How can a small protein grip a surface that combines an exposed strand edge, nonpolar patches and scattered charges? Backbone groups need hydrogen-bond partners, greasy side chains need cover, and charges are costly to remove from water. This site, on the reverse transcriptase/retrotransposon-derived protein RNase H-like domain-containing protein from Eumetazoa, poses all three problems.

Target sequence: MGHVLSGRGIGPADVKVKAVVEAREPRTSAEVRSFLGLVNYSARFISDLATISAPLRALTRKDATFTWGKDEQRSFDELKRRLANAETLGYYDKSALTKVIADASPVGLGAVLIQEQNGEMRIISYASRSLSDTERRYSQTEKRL

Starting minibinder, 63 residues: MSEIELFLKAVNARLDAALPELDRLAREGKPLELEIGPSEAEQMAGMTDDESTEFYERLSRRQ

Computed backbone of the complex, before any changes:
Amino acid sequence: MGHVLSGRGIGPADVKVKAVVEAREPRTSAEVRSFLGLVNYSARFISDLATISAPLRALTRKDATFTWGKDEQRSFDELKRRLANAETLGYYDKSALTKVIADASPVGLGAVLIQEQNGEMRIISYASRSLSDTERRYSQTEKRL
Amino acid sequence: MSEIELFLKAVNARLDAALPELDRLAREGKPLELEIGPSEAEQMAGMTDDESTEFYERLSRRQ
């Protein structure tokens, strides 16, 4: 089990959070890929992961030139901040109604999954995925700017 | 695969099928809101990717 279980819910494992928070800046695409792998292990605890991580994911493309500027630094720092401040999520109840609230950005989709448990609305997970180049072009006139 | 992981996979498939609506709502500054009940979640766990897409397209037209 890579996550912490408690009476209040489930959170990311301290060792996984520490590995991300203490990672040095990547110097190569392979190191970016490794860092994103560490982050993705705890992806259910991170809102808007695909959008936040987009500058770093761009560095892992096969033909990308490795360039580390302000956008990459902001993405790197924000991912660390999100995991360091991750809140405990509710346990998934397969017998309950799940409300899904989803938003699109120019580069990704983000969603939050919520269940009412004992009269309390609990976030049970985040979900996200990146948009492909085709999906961006197909709907680019309708995307938010 | 855990129950939450299977459910998340199904939610992602439903969001893929709803991409045009998500893009339209994003232009209006609005989120897409869905409700998934336990019987729908159970059905989703047994479907292929193609079956899931077709199922949600049909369900969206009725709702």
């Amino acid at each position: 089990m890579g996550h912490v279980l408690s009476g209040r819910g489930i959170g990311p494992a301290d060792v996984k959070v520490k590995a991300v928070v203490e990672a040095r800046e990547p110097r190569t695409s392979a190191e970016v890929r490794s860092f994103l792998g560490l982050v993705n292990y705890s992806a259910r605890f991170i809102s808007d992961l695909a959008t936040i991580s987009a500058p770093l994911r761009a560095l892992t493309r096969k033909d990308a030139t490795f360039t580390w500027g302000k956008d990459e630094q902001r993405s790197f720092d924000e991912l660390k901040r999100r995991l360091a401040n991750a809140e405990t999520l509710g346990y998934y109840d397969k017998s309950a109604l799940t409300k899904v609230i989803a938003d699109a950005s120019p580069v990704g989709l983000g969603a939050v999954l919520i269940q009412e448990q004992n009269g309390e609305m609990r976030i049970i997970s985040y979900a996200s995925r990146s948009l492909s180049d085709t999906e961006r072009r197909y709907s680019q006139t309708e995307k938010r700017l | 695969m855990s129950e939450i992981e299977l459910f998340l996979k199904a939610v992602n498939a439903r969001l893929d099928a709803a991409l045009p609506e998500l893009d339209r709502l994003a232009r209006e500054g609005k989120p897409l809101e869905l409700e998934i009940g336990p019987s729908e979640a159970e059905q989703m766990a047994g479907m292929t990717d193609d079956e899931s897409t077709e199922f949600y397209e049909r369900l969206s037209r009725r709702q």

The binder's first helix lies across the target's sheet, while its L32, L34 and I36 form backbone hydrogen bonds with target A102, V100 and T98. Every structure and binding outcome here comes from computation, not experiment. Each mutant is made from the running best and compared with it.

## Two tyrosines and a valine

What does I4Y+L32V+I36Y do to the starting design? It ranks far worse. Binder I4 originally rests against target R44 and Y92, and L32 and I36 belong to the paired strand. The mutant cannot be placed reliably on the target, so crowding by the tyrosines is only one possible cause.

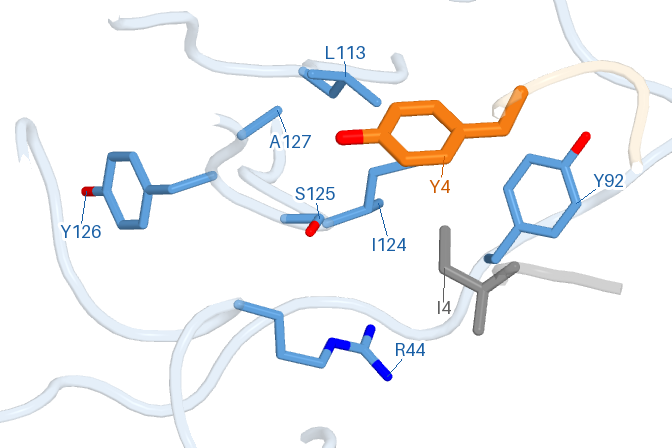
I4Y laid onto the earlier pose near target R44 and Y92, with the old side chain gray, the new orange and target residues blue. Each close-up shows one of several predicted models, with close polar atoms joined by dashes; only those that persist from model to model count as bonds in the text.

## Lysine to arginine

Does K30R, which keeps a positive charge, matter? Predicted binding is far weaker. The loop lysine only grazes target D103, and the mutant has no dependable bound structure. So slight a contact does not explain the loss.

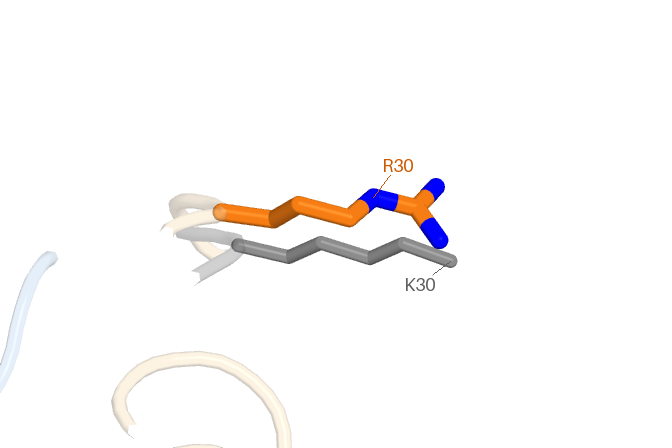
K30R, with no target residue close enough to draw.

## Trading leucine and phenylalanine

How does F7L+L19F+L59K fare? It ranks better and becomes the running best. Binder L7 keeps the phenylalanine's contacts with target Y92, T98 and L113. F19 retains target L109 and E135 and adds L131 and Y138, while position 59 stays off the interface.

Elsewhere, binder L15 and L34 gain packing, and L8 and R27 lose some. The larger ring at 19 plausibly fills the space between the target's sheet and helix, though no mutant isolates its effect.

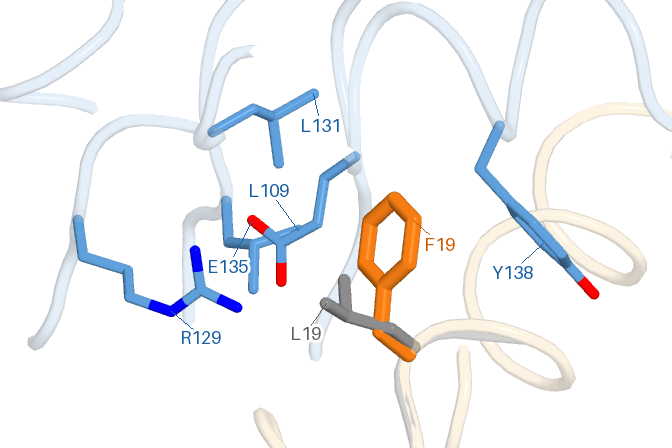
L19F among target L109, L131, E135 and Y138.

## Two amides and a tryptophan

What follows from D16N+F19W+L22Q? Predicted binding is reduced. N16 loses the aspartate's salt bridge to target R129, and W19 merely brushes that arginine, giving up the phenylalanine's contacts. Q22 keeps target L109 but loses A102 and D103. Lost charge, an oversized ring or added polarity could each contribute.

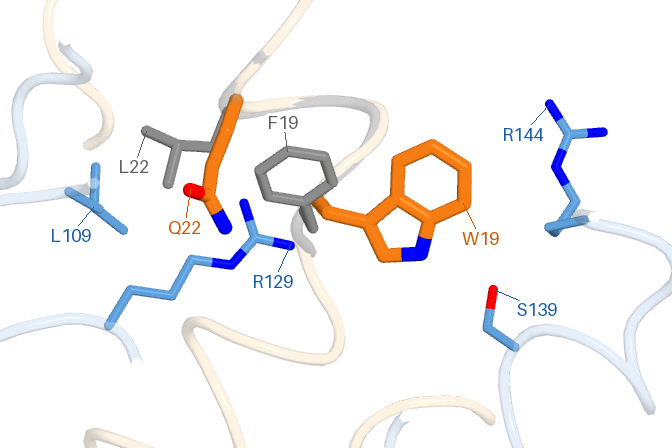
L22Q and F19W near target L109, R129 and S139, with the old binder laid onto the new pose.

## Glutamate in the strand

How does I36E compare? It is expected to be a far weaker binder, and its placement is uncertain. Besides pairing with target T98, binder I36 lays its side chain against target V100. A carboxylate probably suits that nonpolar neighbor poorly.

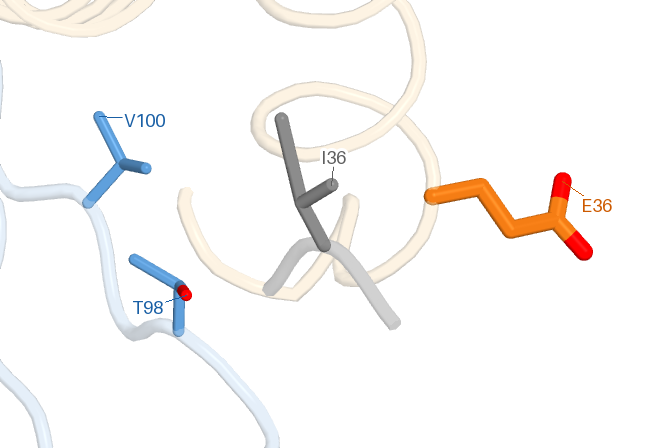
I36E laid onto the earlier pose beside target T98 and V100.

## Alanine near the helix end

What happens with R27A? Predicted binding is essentially unchanged, and the running best stays. The arginine only skims target Y138 and E142, and alanine makes no lasting contact, suggesting that this side chain contributes little.

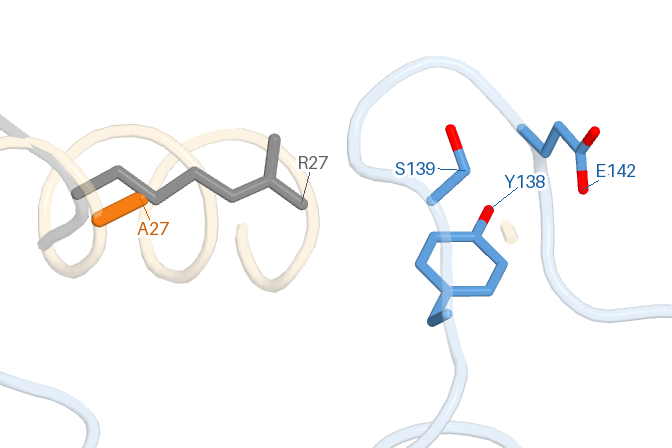
R27A near target Y138, S139 and E142.

## Proline in the second helix

Does A41P shift the ranking? It ranks about the same and is not kept. Either residue lightly touches target Y92, and binder P38 gains contact with target A96. Proline may be tolerated because it sits near the helix's start, where its missing backbone hydrogen matters less.

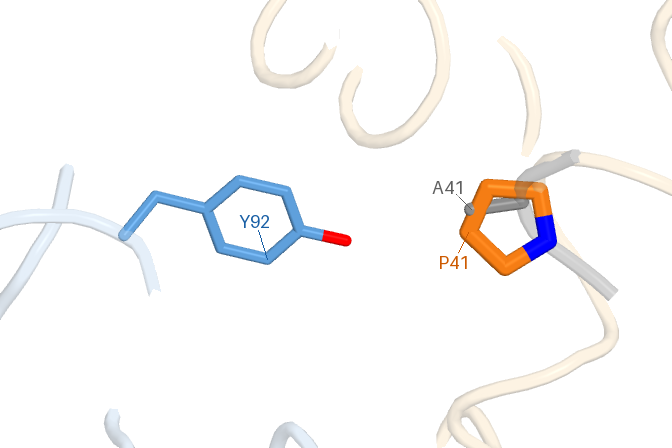
A41P beside target Y92.

## Serine before the strand

What about P31S? Predicted binding holds level, so proline stays. Its ring rests on target I101, whereas serine has only glancing contact with I101, A102 and D103. New contacts from binder D23 to target Y138 and binder R27 to target E142 may compensate.

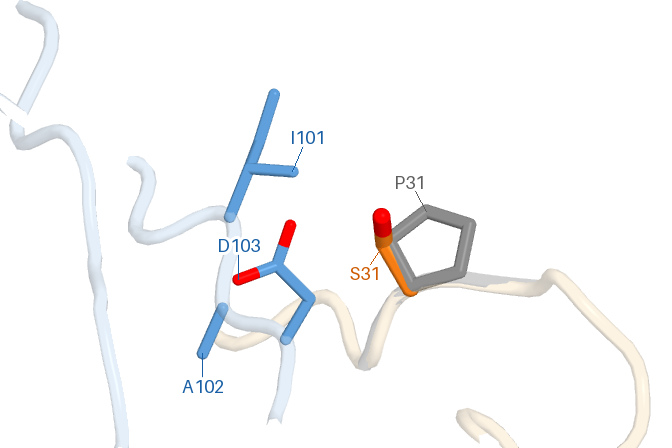
P31S beside target I101, A102 and D103.

## Along the first helix

Where does E3D+D23V+L25A land? It ranks alongside the running best without replacing it. D3 keeps target Y92 but loses the salt bridge to K94. V23 exchanges a hydrogen bond to target S139 for packing against Y138, S139 and E142, and position 25 remains out of contact. Gains and losses may cancel, or each may be small.

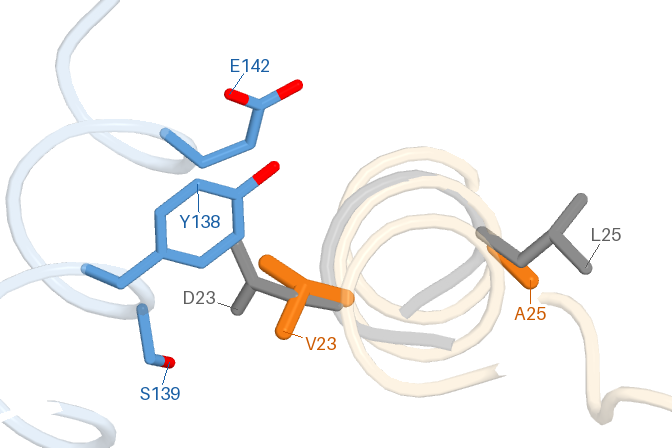
D23V and L25A, with target Y138, S139 and E142.

## Helix and strand together

What is the effect of L22Q+A26P+L34S? Predicted binding is greatly reduced, with no trustworthy complex to inspect. Beforehand, binder L22 meets target A102, D103 and L109, A26 grazes target A104, and L34 covers target V100. Polar replacements could strip away nonpolar cover, and proline could distort the helix, but these effects cannot be separated.

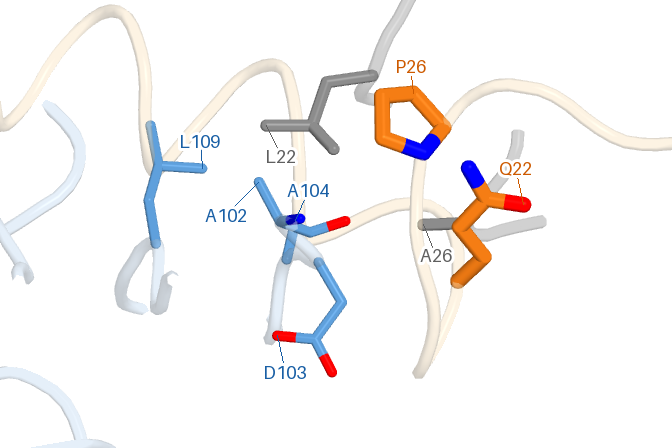
L22Q and A26P laid onto the earlier pose near target A102, D103, A104 and L109.

## Leucine to methionine

Does L15M make a difference? Predicted binding is stronger, and this mutant becomes the running best. From the middle of the first helix, leucine contacts target A102, while methionine also reaches L109. Its longer, flexible chain probably fits this nonpolar patch more closely.

Farther away, binder P38 gains target A96 and L97, and binder S39 forms a backbone hydrogen bond with target K94, although binder E33 and L34 lose packing.

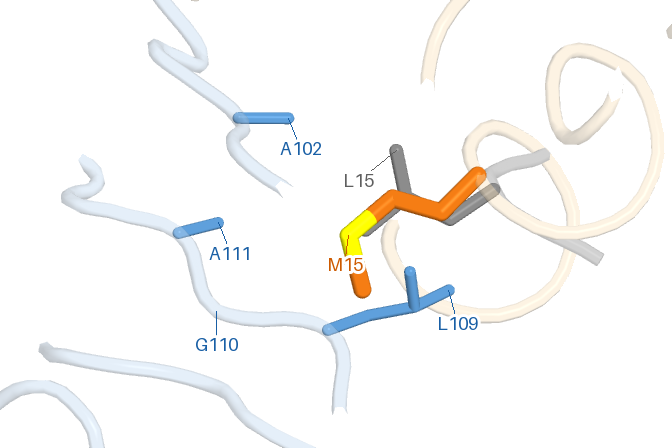
L15M against target A102, L109, G110 and A111.

## Glutamate in the first helix

How does the design respond to L7E? It ranks far worse. Glutamate makes hydrogen bonds to target Y92 and T98 but loses leucine's contact with L113. Binder I4 also leaves target R44, and the S39 backbone bond disappears. The new bonds probably cannot repay the cost of partly burying a charge where both leucine and phenylalanine fit.

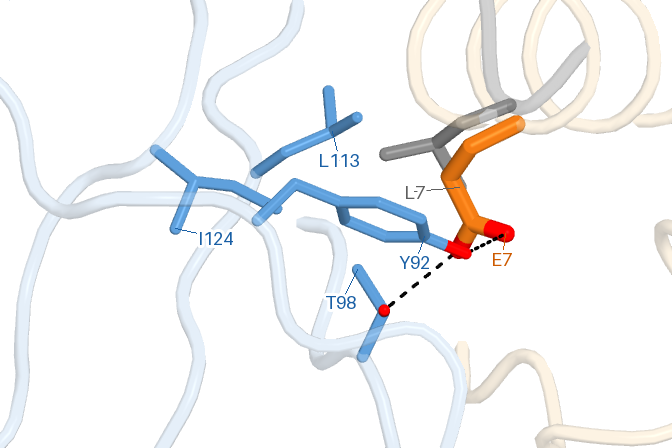
L7E among target Y92, T98, L113 and I124.

## Aspartate, tyrosine and glycine

What comes of E3D+R14Y+P31G? The mutant is expected to be a weaker binder. D3 keeps the salt bridge to target K94 this time, and position 14 has no steady partner before or after. G31 loses target I101, while binder I4, M15 and P38 each shed a contact. Glycine may loosen the approach to the strand, though it is not tested alone.

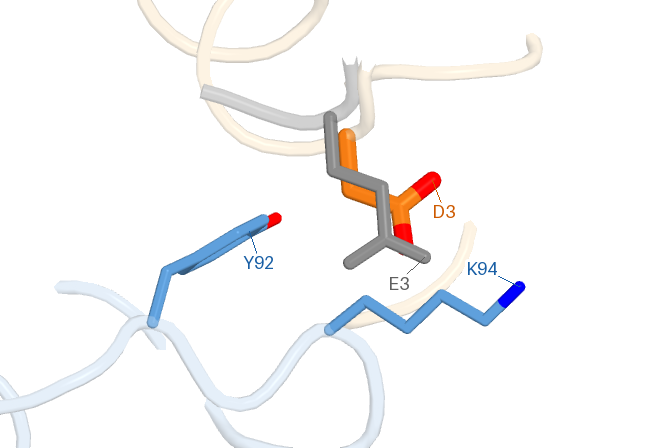
E3D beside target Y92 and K94.

## Both ends of the strand

How does R27Y+L32I+I36S rank? Far worse, and no reliable binding arrangement emerges. Binder R27 is peripheral, but L32 and I36 pair with target A102 and T98. Although those bonds use the backbone, side chains help hold a strand in place, so changing them may disturb the pairing.

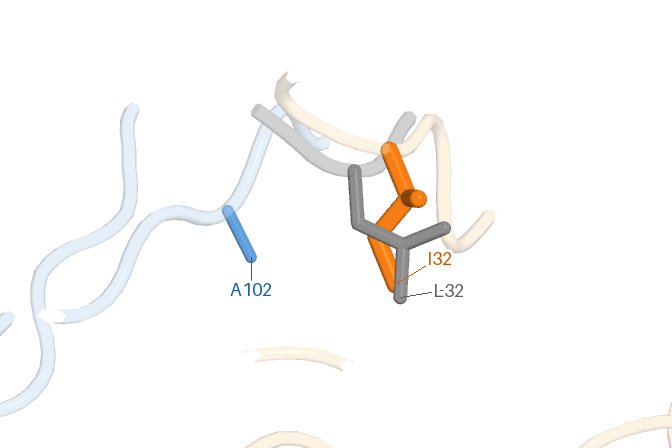
L32I beside target A102.

## The strand and beyond

What does I36V+S39D+M44L bring? Predicted binding is weaker. V36 preserves the backbone bond to target T98, and position 44 stays off the interface. D39 loses serine's backbone bond to target K94, and binder P38 and E42 lose contacts too. The loop's release is a plausible cause, but it cannot be assigned to one mutation.

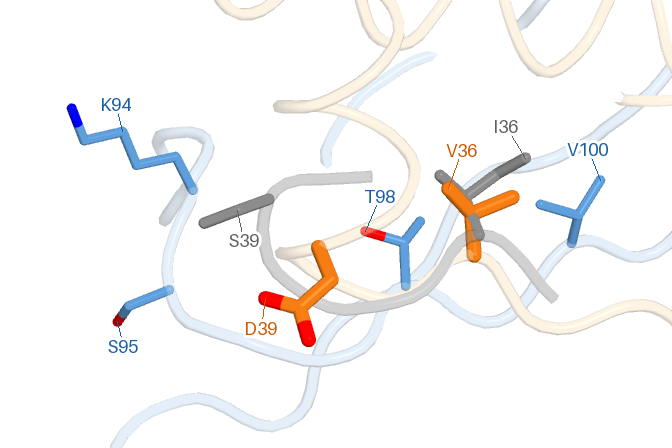
I36V and S39D near target K94, S95, T98 and V100.

## Aspartate alone

What does E3D do by itself? Predicted binding is about unchanged, so E3 stays. Both acids lie against target Y92 and form a salt bridge with K94, which now also pairs with binder E42. This suggests that the decline with E3D+R14Y+P31G involves its other mutations.

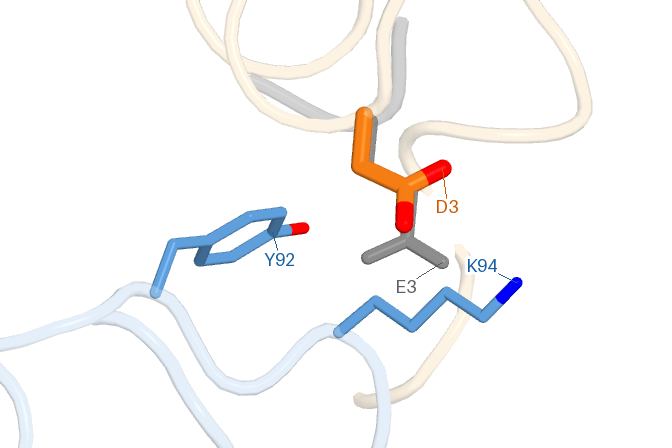
E3D with target Y92 and K94.

## What this target wants

The best design carries F7L+L15M+L19F+L59K. It ranks far better than the start, and its interface is predicted with confidence.

Final sequence: MSEIELLLKAVNARMDAAFPELDRLAREGKPLELEIGPSEAEQMAGMTDDESTEFYERKSRRQ

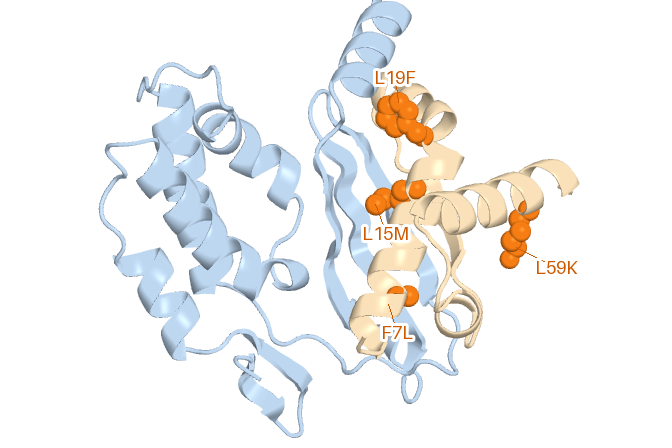
The final complex, with the target pale blue, the binder pale orange and side chains that differ from the start as orange spheres.

The predictions favor a nonpolar face on the binder's first helix: leucine at 7 against target Y92, T98 and L113, methionine at 15 and leucine at 22 over target A102 and L109, and phenylalanine at 19 reaching target L131 and Y138. Of the retained mutations, only L15M is shown to help alone. Acids at binder 3 and 16 flank this face, pairing with target K94 and R129.

They also favor a paired strand with aliphatic side chains at binder 32, 34 and 36, followed by a loop that keeps P38 and S39 against the target. Binder positions 3, 27 and 41 tolerate the single substitutions tried, and 31 accepts serine.

The clearest things to avoid are glutamate at binder 7 or 36 and, for reasons the contacts leave open, arginine at 30. Tryptophan at 19, proline at 26, polar residues at 22 or 34, and tyrosine or serine at 36 are also suspect, although that evidence comes only from combined mutations.